The target is the eukaryotic N-terminal methionine N(alpha)-acetyltransferase NatC.

Target sequence: MPEITYAPYTPTLEPSQLESIRTLISSDLSEPYSIYVYRYFLYQWGDLCYMAMSEDKMIGVVVSKLETHRGGPLRGYIAMLAVKQEYRGRGIATNLVKMAIKAMIERDADEVALETEITNTAAMRLYEGLGFLRSKRLHRYYLNGNSAFRLVLPLKSQVPAHAHGRGYLEEGEDEEGCCGHDHEHGEGGHEHVH

Starting nanobody, numbered sequentially along the chain: QLQLVESGGGLVQPGGSLRLSCEASGFTSGILKTGWYRQAPGKQRELVAFIFRSGRTNYADSVKGRFTISRDNAKNTVYLQMNSLRPEDTAIYYCAADSIYRPGDGLYWGKGTPVTVSS

Predicted complex (target, then binder):
């Protein structure tokens, strides 16, 4: 039984790792991201990006960043998560997400955020099972007209105004990607599969 | 390593109350949620309640309104207050936690504390 190993993105192996990541993620997307989007994340936050390997073949990846959100909290952001279909159901996506969150906690992050389609039942189960809360519903967020949830995982104690025991945080305002990443190539979101 | 130690189990009459404690030690800063499962003889282990890092709680339908999960972060301890106990609540109660340091979907488990509800 081949063992699954995990490693962070290594800039010295670009373009090989970049191309592998691009190929893996593009196979799960209805609209591919430009190479610029991948470079934006990997050049600045490669140490927050992790790969799952089987027999030297990349079979899963998480792409993320960490930056101050609108002058407020230090926010981790999970931009992309993919696991090859034949490797799903083994907890690989969960482990990749945990590795990213661990790296963000080590860097004193206040929270982690992401968006996913409201109909992506697998992603919703994964993230809500880790404690992510539905922060905002984003109407017709994707070009295909699909709505998204913004999910937020608080990493530190929160004041009640941000959370209140019914499974939703307060109604959020539009807090989308004004924080400087440009993967709004056609307003496509990212796909989260596990 | 994360270790979980349960206490507070025992024998109680129907309608009575017990409070279970789960003290966590080791890498407690990586805990994402902590909670309780129970296993009655001849039955599968079932979820009772969780409390998430954020403070959000989740309960099995069979215990809603009777059981309350809470947390004391200063003591790294999670409590399960069990009120209006019934004979069908008889089980071994296990503390469980998900941690960022545990790969995949697995949980850390305590050794369990028995609860018996009978007259």

All structures and effects on binding below are computed by a structure prediction model, not measured.

## Mutant 1: p.Asp98Leu/p.Ser99Arg

In the binder's CDR3, Asp98 forms a salt bridge with target Lys98, and the Ser99 backbone hydrogen-bonds to the same lysine. With both replaced, predicted binding is far weaker. The mutant cannot be placed reliably, plausibly because it removes a negative charge and adds a positive one beside the lysine.

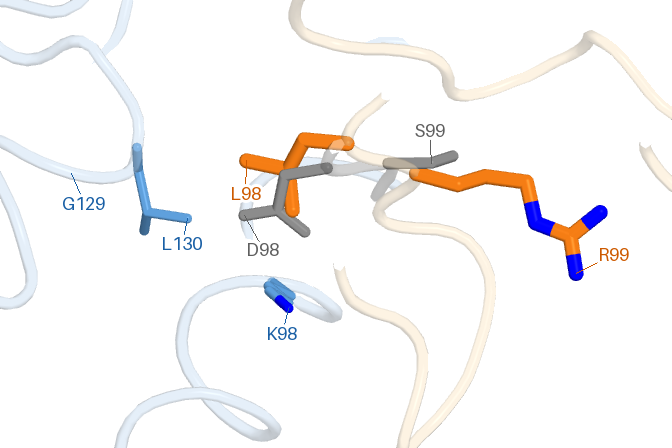
Positions of p.Asp98Leu/p.Ser99Arg, with old side chains in gray, new ones in orange and target Lys98, Gly129 and Leu130 in blue. Dashes in these pictures mark polar contacts in a single prediction; the discussion ignores those that don't recur across predictions.

## Mutant 2: p.Arg53Ile/p.Arg102Lys

CDR2 Arg53 hydrogen-bonds to the backbone of target Leu155, while CDR3 Arg102 uses its own backbone to bond to target Lys98. The modelled interface improves, and this mutant becomes the parent sequence. Ile53 packs against Leu155 and binder Lys102 keeps the backbone bond, although binder Ile100 loses contact with Lys98. The nonpolar pairing with Leu155 may explain the gain, but neither mutation is tested alone.

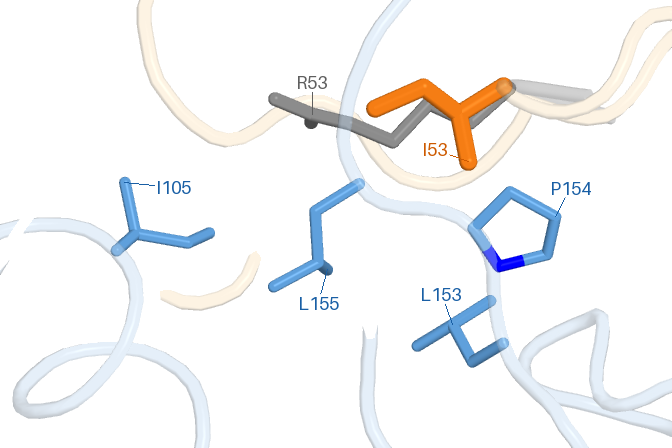
The p.Arg53Ile site with target Ile105, Leu153, Pro154 and Leu155.

## Mutant 3: p.Lys102Glu/p.Pro103Gln

Binder Lys102 bonds through its backbone to target Lys98, and Pro103 only grazes target Asn95. Predicted affinity falls sharply. Glu102 retains the bond and Gln103 rests against Asn95, but binder Asp105 loses its hydrogen bond and packing with target Thr94. Removing the proline may loosen the loop, and the charge reversal could also contribute.

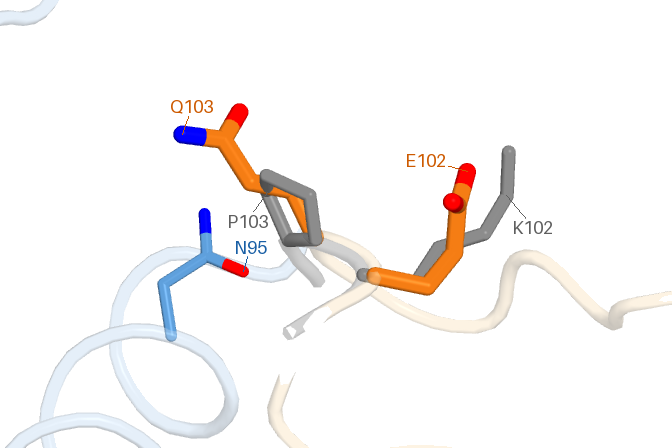
Mutations p.Lys102Glu/p.Pro103Gln near target Asn95.

## Mutant 4: p.Ser54Glu/p.Arg56Met

Ser54 and Arg56 of CDR2 lie against the target strand residues Pro154 and Leu133, respectively. The mutant is far inferior by the score and has no dependable pose. A larger, charged glutamate may fit poorly beside Pro154, though its effect cannot be separated from that of the methionine.

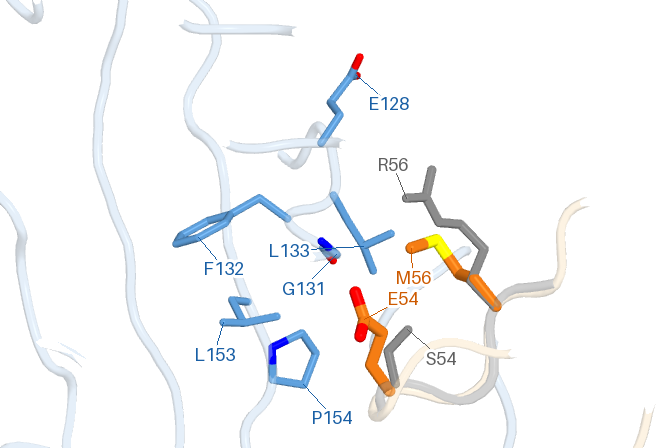
Mutations p.Ser54Glu/p.Arg56Met overlaid on the parent pose, near target Leu133 and Pro154.

## Mutant 5: p.Lys102Gln/p.Gly104Glu

Binder Lys102 and Gly104 both offer backbone hydrogen bonds to target Lys98. The modelled interface deteriorates severely, leaving the new contacts uncertain. One possibility is that glutamate at position 104 is too bulky for a loop lying so close to the target helix.

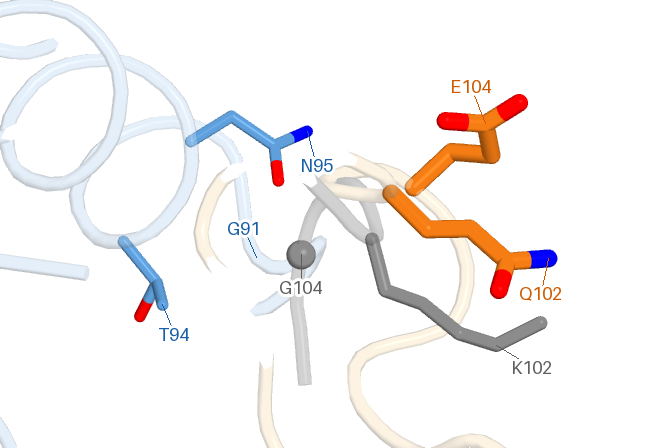
Mutations p.Lys102Gln/p.Gly104Glu with target Gly91, Thr94 and Asn95.

## Mutant 6: p.Phe52Ser/p.Ser54Gly

In CDR2, Phe52 covers target Leu130 and Gly131, and Ser54 meets target Pro154. Predicted binding is much weaker, and no reliable arrangement of the complex emerges. Trimming both side chains probably removes packing surface, and the glycine may make the loop more flexible.

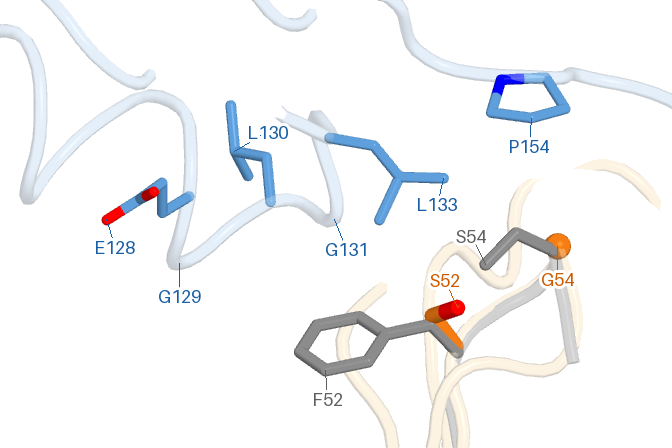
Mutations p.Phe52Ser/p.Ser54Gly superimposed on the parent pose, with target Leu130, Gly131 and Pro154.

## Mutant 7: p.Ile100Trp/p.Gly104Ala

Binder Ile100 touches target Lys102, and the Gly104 backbone bonds to target Lys98. Predicted affinity rises, so both mutations enter the parent sequence.

Trp100 spreads across target Lys98, Ile101, Ile105, Leu130 and Leu153. Ala104 sits against target Gly91 and Thr94 and makes a backbone hydrogen bond to Asn95, while binder Asp105 releases Thr94. Elsewhere, binder Phe52 and Arg56 gain packing with target Gly129 and Glu128, respectively, and framework Asn73 bonds to the backbone of target Ser157. Fuller coverage of a largely nonpolar patch, a snug alanine methyl group, or both could account for the gain.

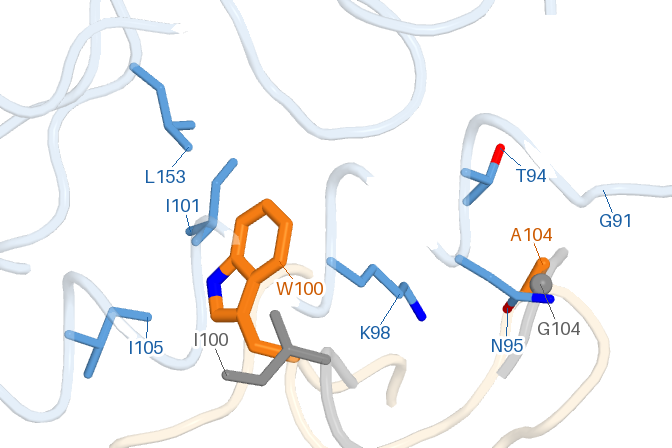
Mutations p.Ile100Trp/p.Gly104Ala among target Gly91, Thr94, Asn95, Lys98, Ile101, Ile105 and Leu153.

## Mutant 8: p.Lys33Ser/p.Ser99Asp

CDR1 Lys33 hydrogen-bonds to the backbone of target Gly129, and the backbone of binder Ser99 engages target Lys98. By the score, this pair is greatly inferior to the parent sequence. Its placement is unresolved. Serine is probably too short to reach Gly129, and aspartate may disturb the base of CDR3.

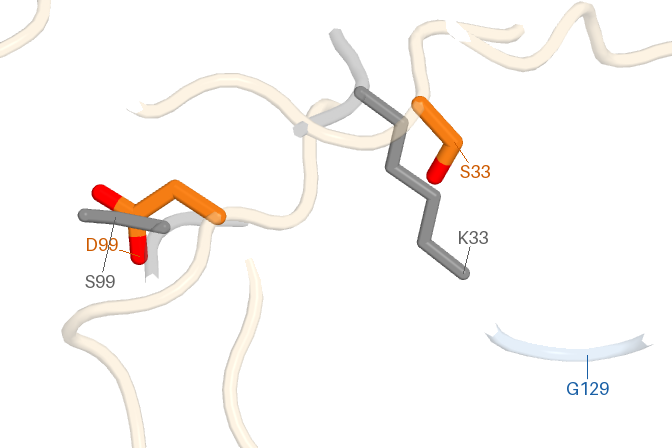
Mutations p.Lys33Ser/p.Ser99Asp shown with target Gly129.

## Mutant 9: p.Arg56Asn/p.Ala104Gln

Binder Arg56 bonds to the backbones of target Glu128 and Phe132 and lies along Glu128 and Leu133. Ala104 contacts target Gly91, Thr94 and Asn95. Predicted affinity falls steeply, with no trustworthy pose to inspect. The short, polar asparagine may cover Leu133 poorly, while glutamine may crowd the space that alanine occupies.

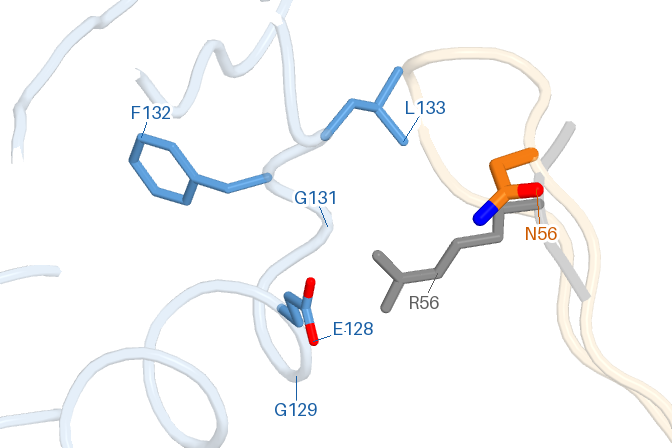
The p.Arg56Asn site beside target Glu128, Phe132 and Leu133.

## Mutant 10: p.Leu32Ala/p.Phe52Ile

Binder Leu32 and Phe52 both lean on target Leu130, with Phe52 also spanning Gly129 and Gly131. Their replacement makes predicted binding far weaker. The nanobody has no well-defined position, perhaps because both mutations reduce the hydrophobic cover around Leu130.

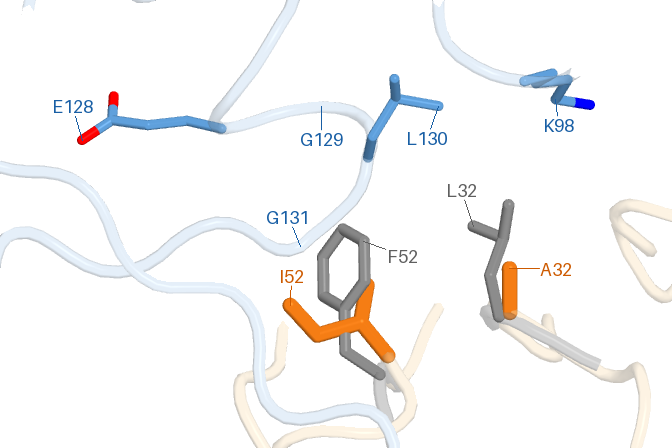
Mutations p.Leu32Ala/p.Phe52Ile laid onto the parent pose, near target Gly129, Leu130 and Gly131.

## Mutant 11: p.Arg56His/p.Trp100Val

Binder Arg56 engages target Glu128, Phe132 and Leu133, and Trp100 covers the patch around target Ile101 and Ile105. The mutant is superior by the score and becomes the parent sequence.

His56 packs against target Gly131 and Leu133 without the arginine's hydrogen bonds, and Val100 meets target Ile101, Lys102 and Ile105. Binder Ser54 regains contact with target Pro154, Phe52 leaves target Gly129, and Asn73 now bonds to the side chain of target Ser157 instead of its backbone. The contacts do not readily explain the gain, although compact side chains may preserve the important packing with less strain.

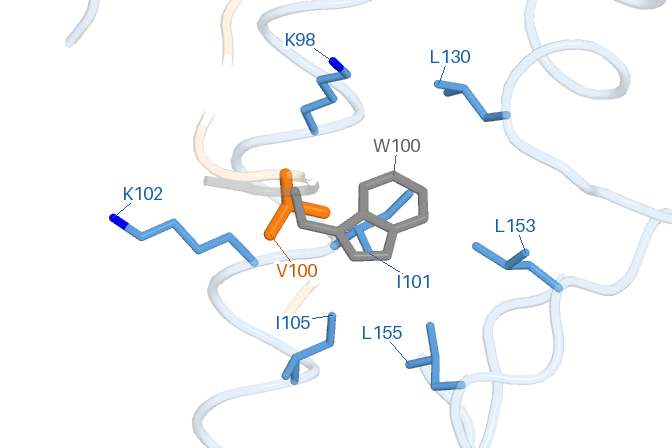
The p.Trp100Val site with target Ile101, Lys102, Ile105, Leu130 and Leu153.

## Mutant 12: p.Asp98Glu/p.Ala104Gly

Binder Asp98 pairs with target Lys98, and Ala104 nestles against target Gly91 and Thr94 while bonding to Asn95. The modelled interface deteriorates markedly. Glu98 keeps the salt bridge and packs against Lys98. Gly104 makes backbone bonds to Asn95 and Lys98 but lacks the alanine's packing, and binder Pro103 loses the backbone bond to Lys98 that it makes in the parent sequence. The missing methyl group or the longer acid may unsettle the loop.

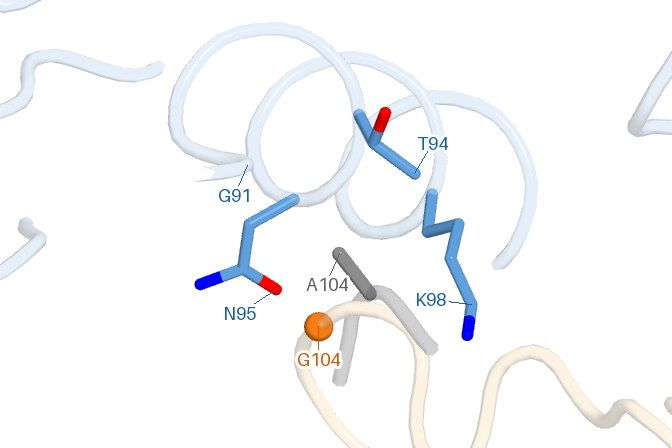
The p.Ala104Gly site facing target Gly91, Thr94, Asn95 and Lys98.

## Mutant 13: p.Phe52Ile/p.Tyr101Asp

Binder Phe52 lies over target Leu130 and Gly131, and Tyr101 rests on target Lys102. Predicted binding is weaker. The pose shifts, Ile52 only brushes Gly131, and binder Pro103 loses its bond to target Lys98, though Asp101 still contacts Lys102. A branched side chain seems a poor substitute for the flat ring at position 52, but losing the tyrosine may also matter.

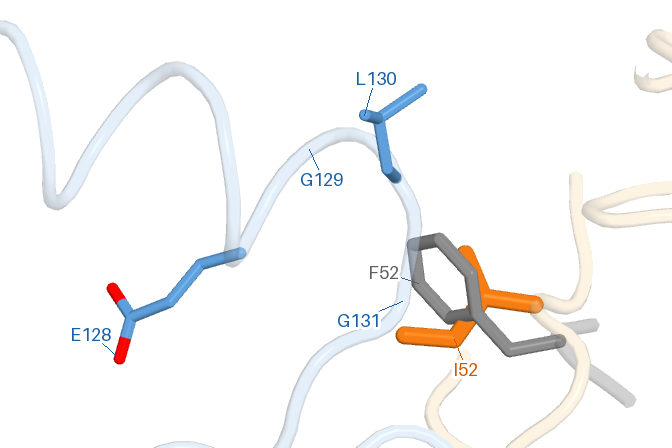
The p.Phe52Ile site next to target Glu128, Gly129, Leu130 and Gly131.

## Mutant 14: p.Phe52Ile/p.His56Val

The CDR2 rings of Phe52 and His56 together cover target Leu130, Gly131 and Leu133. Without them, predicted affinity falls substantially. In a displaced pose, Ile52 touches target Gly131 and Pro154, Val56 touches Leu133, and Ser54 reaches target Lys156. Binder Asn73, Val100 and Pro103 lose their respective contacts with target Ser157, Ile105 and Lys98, suggesting that the rings help orient the whole nanobody.

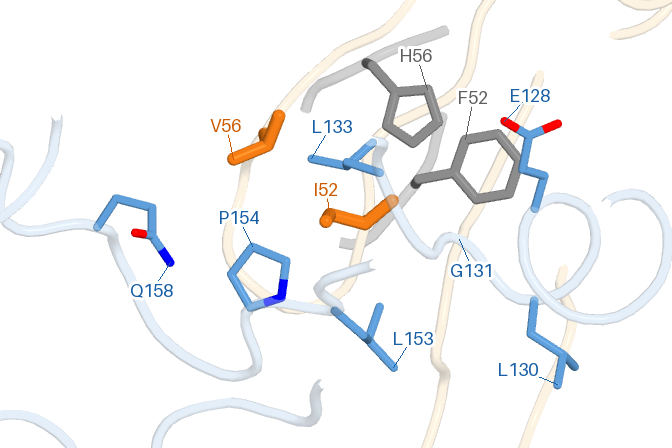
Mutations p.Phe52Ile/p.His56Val with target Leu130, Gly131, Leu133 and Pro154.

## Mutant 15: p.Ser54Asn/p.Ala104Asp

Binder Ser54 sits against target Leu133 and Pro154, and Ala104 contacts target Gly91, Thr94 and Asn95. The result is far inferior by the score. Asn54 keeps Pro154 and bonds to the target Gly131 backbone, and binder Tyr101 gains a hydrogen bond to target Glu106. However, Asp104 scarcely reaches target Asn95 and Lys98, binder Lys102 and Pro103 lose their backbone bonds to Lys98, and Asn73 releases target Ser157. Aspartate may push CDR3 away from the helix.

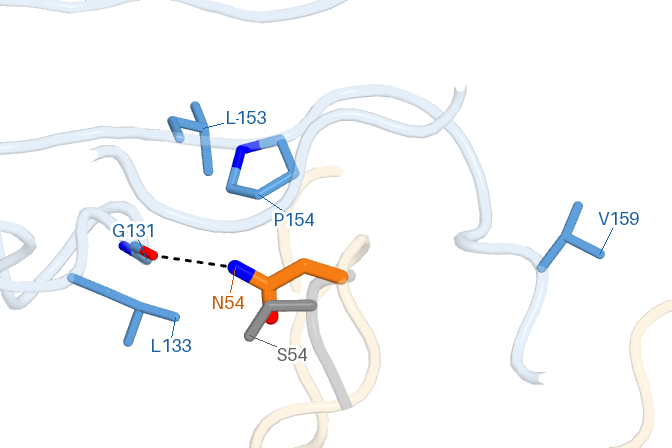
The p.Ser54Asn site near target Gly131, Leu133 and Pro154.

## Mutant 16: p.Ser54Val/p.Gly106Glu

Binder Ser54 contacts target Leu133 and Pro154, whereas Gly106 only skims target Lys98. The modelled interface deteriorates. Val54 keeps the serine's partners, and the new glutamate finds no stable one. Binder Tyr101 gains a bond to target Glu106, but Ile53 loses target Leu155 and Asn73 loses its bond to target Ser157. Branching at position 54 might nudge neighbouring Ile53 out of place.

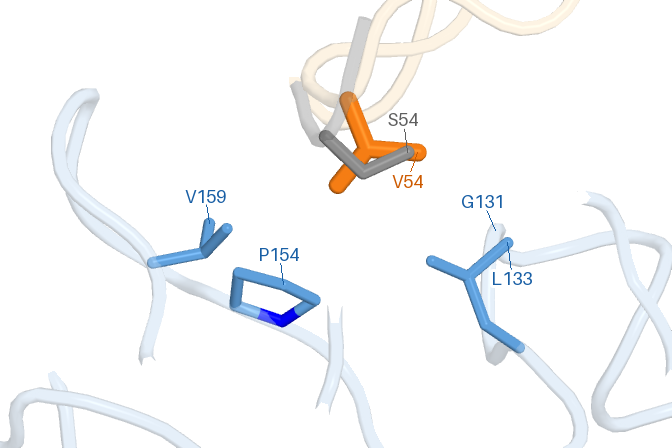
The p.Ser54Val site with target Gly131, Leu133, Pro154 and Val159.

## Final design and target preferences

Mutant 11 is the best design overall. It carries p.Arg53Ile/p.Arg56His/p.Ile100Val/p.Arg102Lys/p.Gly104Ala, its interface is confidently modelled, and its predicted binding is far stronger than that of the starting nanobody.

Final sequence: QLQLVESGGGLVQPGGSLRLSCEASGFTSGILKTGWYRQAPGKQRELVAFIFISGHTNYADSVKGRFTISRDNAKNTVYLQMNSLRPEDTAIYYCAADSVYKPADGLYWGKGTPVTVSS

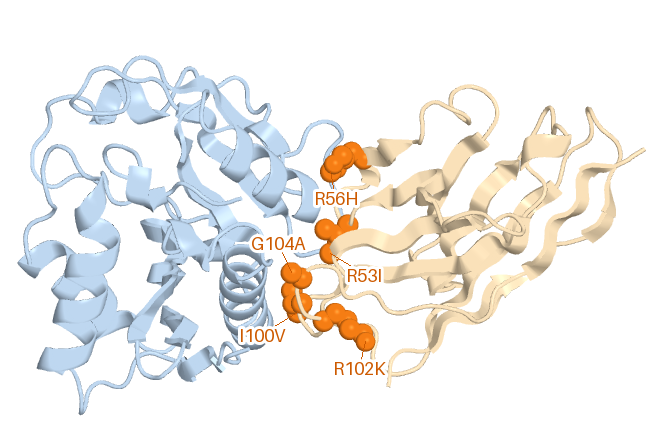
The whole final complex, with the target in pale blue, the binder in pale orange and side chains that differ from the start as orange spheres.

Because every mutant changes two residues, preferences at single positions are inferences. Along the target helix, the predictions favor a CDR3 that holds target Lys98 with Asp98 and the backbones of Ser99, Lys102 and Pro103. They also favor a nonpolar residue at binder position 100 against target Ile101 and Ile105, where valine suffices, and a small alanine at position 104.

Across the target's Gly129 to Leu133 and Pro154 to Ser157 stretches, the predictions favor packing by binder Leu32, aromatic Phe52, nonpolar Ile53, small Ser54 and the His56 ring, with hydrogen bonds from Lys33 and Asn73. They disfavor trimming the cover over target Leu130, replacing binder Asp98 or Ser54, and placing bulky or charged side chains at binder position 104.